A binder for this phosphotransferase system (PTS) protein from Bacillaceae faces a chemically mixed surface. Serines, a glutamine and exposed backbone offer hydrogen bonds, right beside greasy side chains and positively charged arginines. The problem is to cover the greasy parts without leaving the polar ones buried and unpartnered.

The target sequence: MKNILLACSSGMSTSLLVTKMEEVAKEQGIEVNIWAVGQDKAQTEMEKADVLLIGPQMRFMKKKFEKMASEYNLPLDVIDPVAYGRVDGKAVLNKALELIGD

The starting design, an 83-residue helical minibinder: SEEERKVRVLREFVKKVLDLNDEIVAHQDEIPPKIFNEIMKAFDYAIFMIRKAFLKIKSAKDLYRALKRVFENLVRRIEELLQ

In silico complex, binder last:
């Protein structure tokens, strides 16, 4: 089970991306749990995650999140903005898995 | 292909939005916290509108026109907030 946390400054646009990532994971036979939270809840959810992906509009938070995430040895990165904008679930899922280290 | 042309348009305007975001963040200490939050909401709307336009509009030319307007609206909103 791979626990993938998305931090986005707005939840409005994230549910479709999660759905696309879940579809790809099913096709690849990978068990995933993917959820999205806003900036204010990201810190409290980090303990449950294997990886944190940061929405591109929140990329200015990366260093702050890295400091918080170090307590949990939690790998993280900012979602590629083009992949985010086109809702490329495969590219985003593959990045998450790469960061986890399979 | 038309999809490849659309992706290039998307990439252009995503870069423009994120470059502007970086500029605002670099001056965060000079902006009242309440105003900074409103500016960040404006960026959220711009990204949402860019994504919506990309999924809806079939023509790269029409997409360019739509995203240019999204970016212009974003700039205008930020200018209003910083007055």

All structures and verdicts on binding here come from computation, not measurement. Each candidate makes substitutions in the best design so far, initially the starting design, which has no reliably predicted position on the target.

What does D44N/R51W/L55F do to the binder's second helix? It removes two charges and adds two aromatic rings, at positions with no known contacts. The combination is expected to hurt. The binder still finds no definite placement, so no substitution can be singled out.

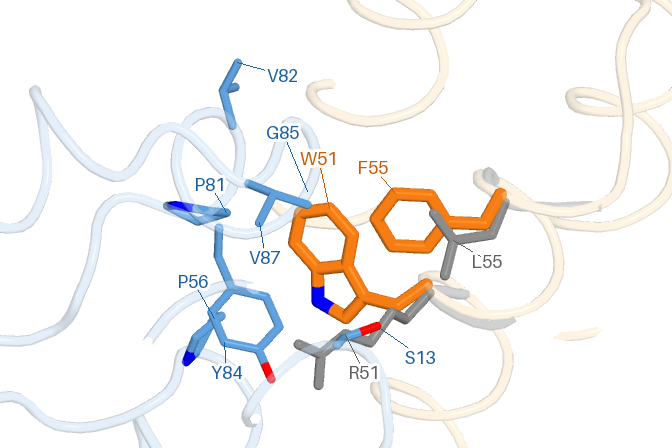
R51W and L55F near target S13, Y84, G85 and V87, with the old binder overlaid on the new pose; old side chains are gray, new ones orange and target residues blue. Throughout, dashed lines are the polar contacts of just the one model drawn; the text counts only contacts that most of the models share.

Does a hydroxyl matter on the same helix? F48Y adds one to a ring with no established partner. Predicted binding stays about level, and the docking remains uncertain.

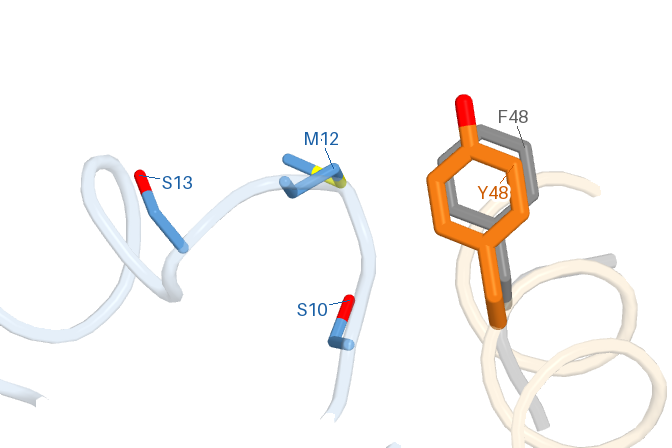
F48Y beside target S10, M12 and S13.

And taking a hydroxyl away, with Y45F? This second-helix tyrosine has no assignable contacts either. The change is expected to make little difference, and the starting design stays.

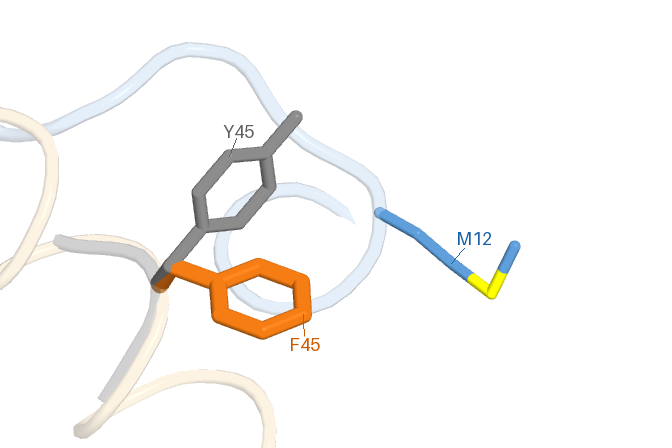
Y45F beside target M12.

How does E3M/N21K/Y45L fare? It removes an acid and adds a base on the first helix, and trades the ring at 45 for leucine. The prediction is that it hurts, with no trustworthy complex to show why.

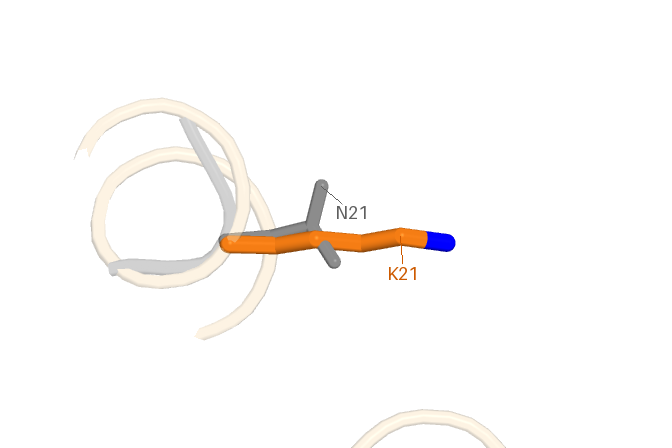
N21K, with the old binder overlaid on the new pose and no target residue close enough to draw.

What about R11W alone? A flexible, charged first-helix residue, with no known partner yet, becomes a broad ring. This is expected to hurt, and the binder remains unplaced.

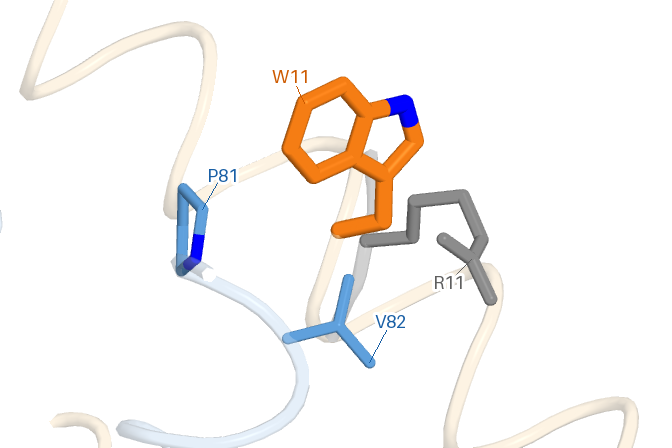
R11W near target P81 and V82.

Next, what comes of L18K/F54Y/L55Y? Three hydrophobic residues across both helices acquire a charge or a hydroxyl. Predicted binding worsens. Lost greasy surface could be responsible, but there are no dependable contacts to check.

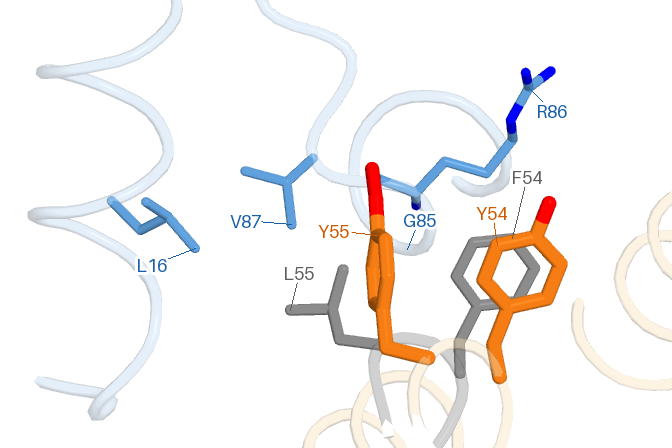
F54Y and L55Y near target L16, G85, R86 and V87.

How about L18W/D22Q/L55A? It adds bulk and removes an acid on the first helix while trimming the second. Together these are expected to hurt, and the placement is still unresolved.

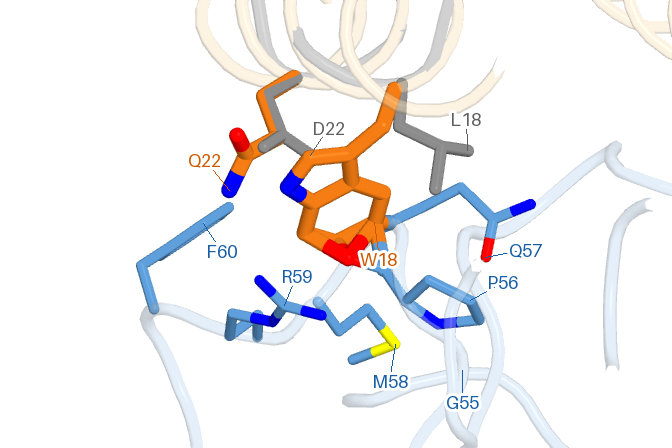
L18W and D22Q near target P56, Q57, R59 and F60, with the old binder overlaid on the new pose.

Where does L10F/F36M/M40E lead? The first helix gains a ring, while the second loses one and gains an acid. The computed result is worse than the start, again without a structure firm enough to explain it.

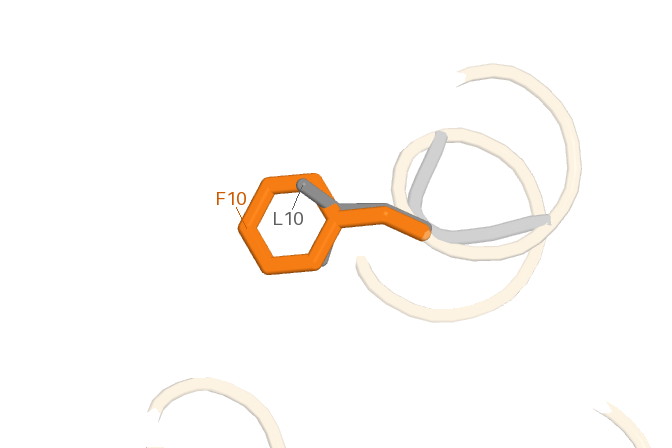
L10F, with the old binder overlaid on the new pose and no target residue close enough to draw.

What happens with R51F by itself? Phenylalanine has none of the hydrogen-bonding ability of this second-helix arginine. The swap is expected to hurt, though neither version docks convincingly enough to confirm a cause.

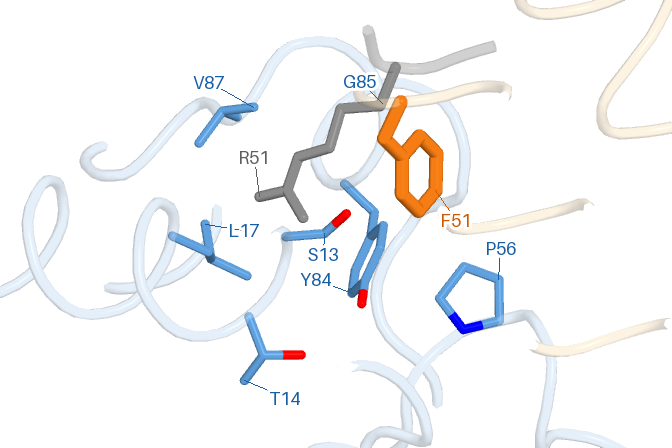
R51F among target S13, Y84, G85 and V87.

What does L18W/Y45F/I47F bring? It enlarges a hydrophobic residue on each helix and drops the hydroxyl at 45, all still without known partners. It is expected to help greatly, and becomes the best design so far.

The binder now has a defined position. Its W18 lies against target P56, R59, V78 and P81, hydrogen bonding to the backbone of P56 and, through its own backbone, to R59. Binder F47 rests on target P56 and Q57, while F45 makes no steady contact. Rings stack well on proline, so covering P56 from both helices may anchor the complex, but this candidate cannot divide the credit.

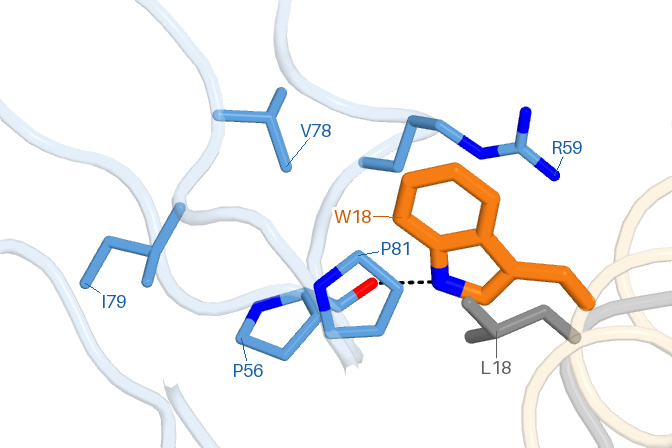
L18W beside target P56, R59, V78 and P81.

How does the new design respond to F47Y/R51P/F54A? Binder F47 covers target P56 and Q57, and F54 leans on target R86. Binder R51 hydrogen bonds to the target backbone at S13 and Y84 and touches Y84, G85 and V87. The trio is expected to hurt badly, and the defined docking disappears. Proline probably disrupts the helix as well as forfeiting those bonds, though the other two substitutions may contribute.

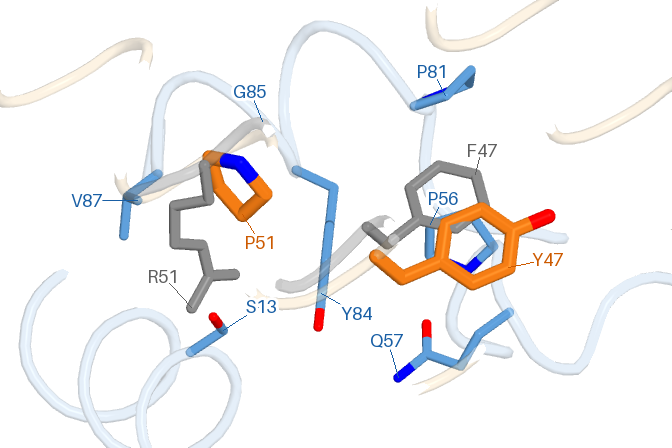
R51P and F47Y near target S13, P56, Q57 and Y84.

What if that arginine, with its two bonds to target backbone, undergoes R51Q alone? This is expected to help, and it is carried forward. Glutamine keeps both bonds and nestles against target S13, L16, G85 and V87. A shorter, neutral donor plausibly suits this partly greasy spot better.

Elsewhere, binder L10 reaches target R86, N21 bonds to the backbone of target Q57, and D44 bonds to target S13. Meanwhile binder W18 loses target V78 and its bond to P56, and binder M40 leaves target F60.

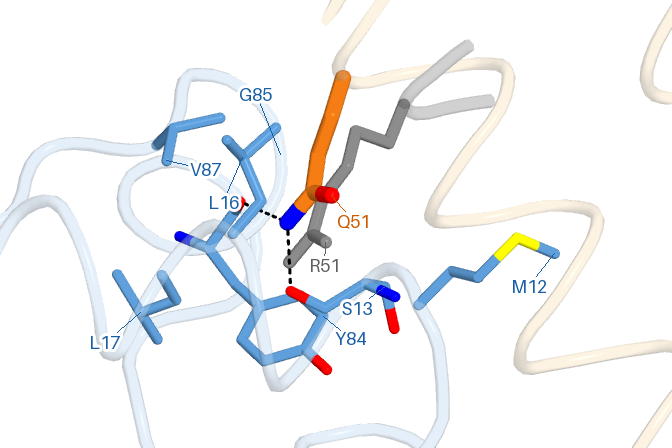
R51Q among target S13, L16, Y84, G85 and V87.

Does the amide itself matter? Q51E keeps the shape of the residue bonded to target S13 and Y84 but makes it an acid. A large loss in binding is predicted, and no reliable docking survives. Glutamate cannot donate hydrogen bonds to backbone carbonyls, and probably buries an unpaired charge.

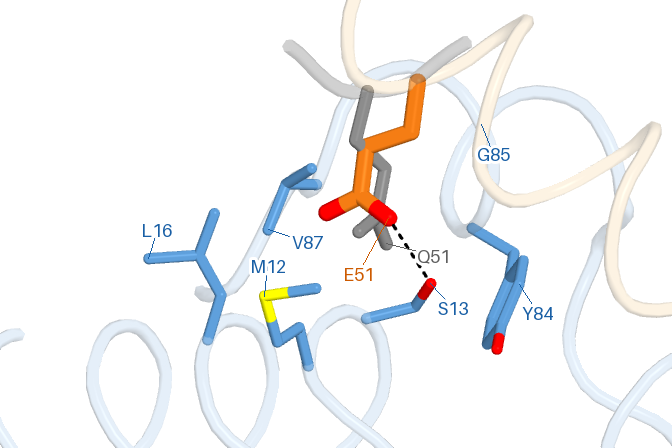
Q51E among target S13, L16, Y84 and G85.

What does F43Q do to a second-helix ring that only grazes target Q57? It is expected neither to help nor to hurt, and is not kept. Glutamine makes equally faint contact, suggesting that this position is peripheral.

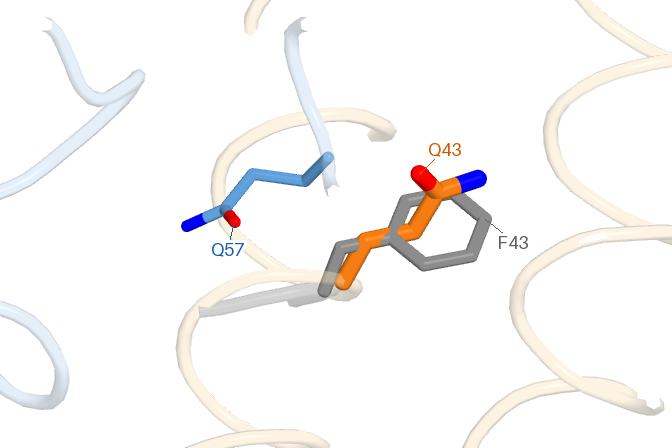
F43Q beside target Q57.

Is L10N a similar case? This first-helix leucine sits against target V82, G85 and R86. The substitution is expected to hurt a great deal. Asparagine hydrogen bonds to the backbone of G85 but gives up the packing, probably a poor trade. Binder D44 gains bonds to target S10 and S13, but E3 loses its salt bridge to target R86, binder R11 ends up near that like charge, and Q51 loses target L16.

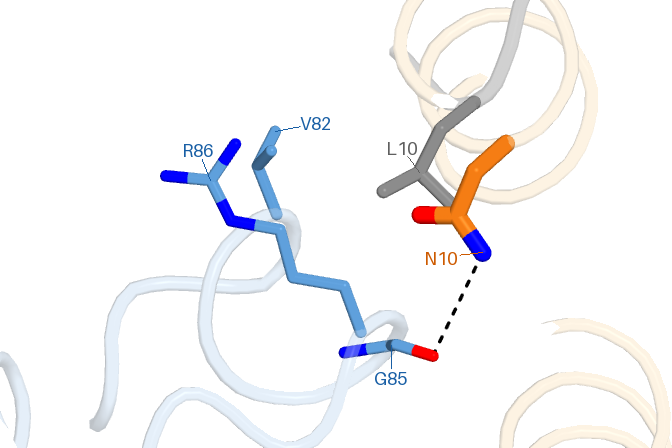
L10N beside target V82, G85 and R86.

What about restoring the original leucine with W18L? The tryptophan currently lies on target P56, R59 and P81. The reversal is expected to help, giving a new best design so far. Leucine covers the same three residues, while binder M40 regains target F60 and D44 bonds to target S10 and Q57. The smaller side chain may let the helices settle closer. With Y45F neutral on its own, I47F now looks the likeliest source of the earlier jump, although it is never tested alone.

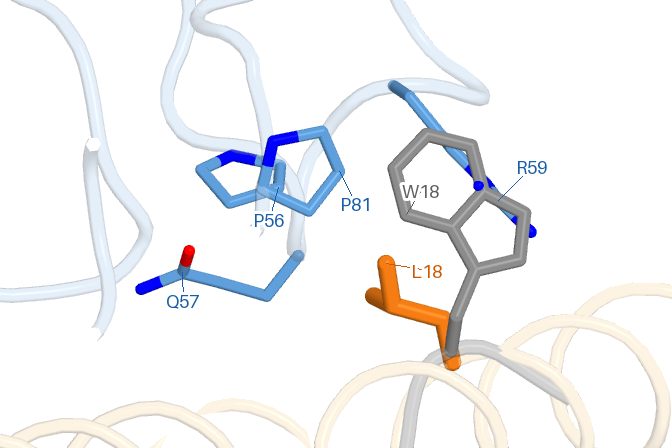
W18L beside target P56, Q57, R59 and P81.

How much is a salt bridge worth? E3A removes the one between the binder's first helix and target R86. Predicted binding hardly moves, and E3 stays. Alanine makes no lasting contact; binder D44 trades target Q57 for the backbone of M12, and M40 slips off target F60. The bridge may be too exposed to water to count for much.

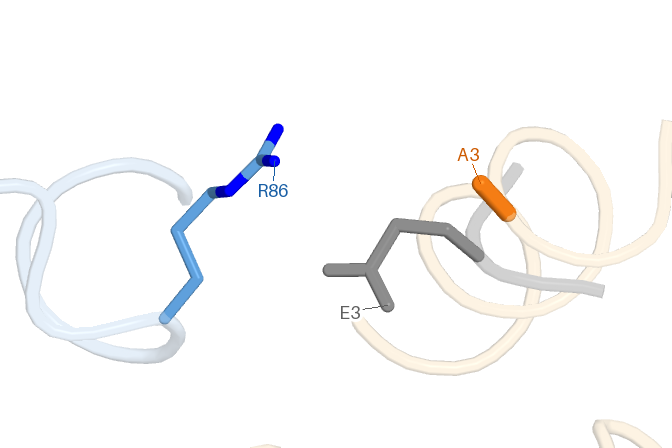
E3A near target R86.

And R11A, which shortens an arginine resting on target V82? No real change is expected, so it is not adopted. Alanine just brushes V82, implying that this contact contributes little.

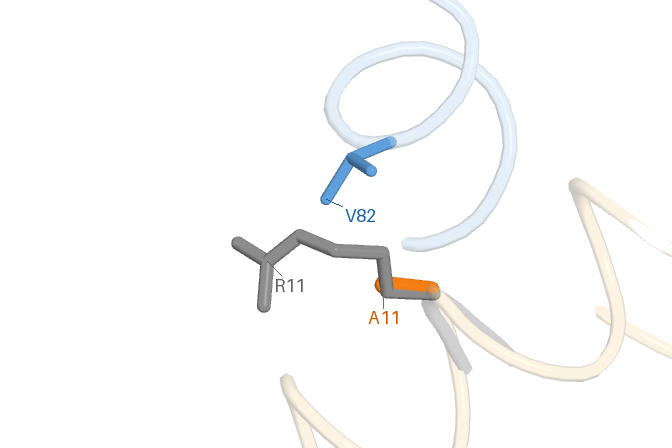
R11A beside target V82.

The best design overall is the W18L candidate, which differs from the start by Y45F/I47F/R51Q and is predicted to bind far better, with a confidently modelled interface.

Its sequence: SEEERKVRVLREFVKKVLDLNDEIVAHQDEIPPKIFNEIMKAFDFAFFMIQKAFLKIKSAKDLYRALKRVFENLVRRIEELLQ

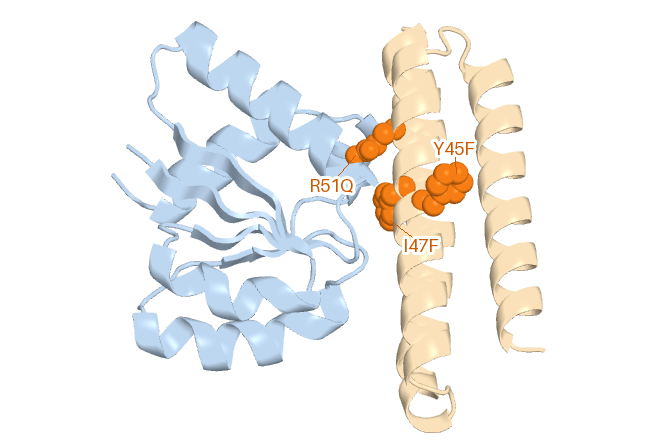
The final complex, with the target pale blue, the binder pale orange and side chains that differ from the start as orange spheres.

The predictions favor hydrophobic cover around a few well-placed polar groups. On the binder, that means leucine at 10 against target V82, G85 and R86, leucine rather than tryptophan at 18 against P56, R59 and P81, and phenylalanine at 47 over P56, Q57 and Y84. Position 51 does best with glutamine, a neutral donor for the target backbone at S13 and Y84.

Other modelled contacts have no isolated test of their worth. Binder D44 bonds to target S10, S13 and Q57, and binder D22 pairs with target R59. Binder V25, F36 and M40 surround target F60, while F45 and F48 cover target M12.

Binder positions 3 and 11 tolerate alanine, and 43 tolerates glutamine. Above all, the predictions argue against an acid at 51 and against trading the packing at 10 for a small polar side chain.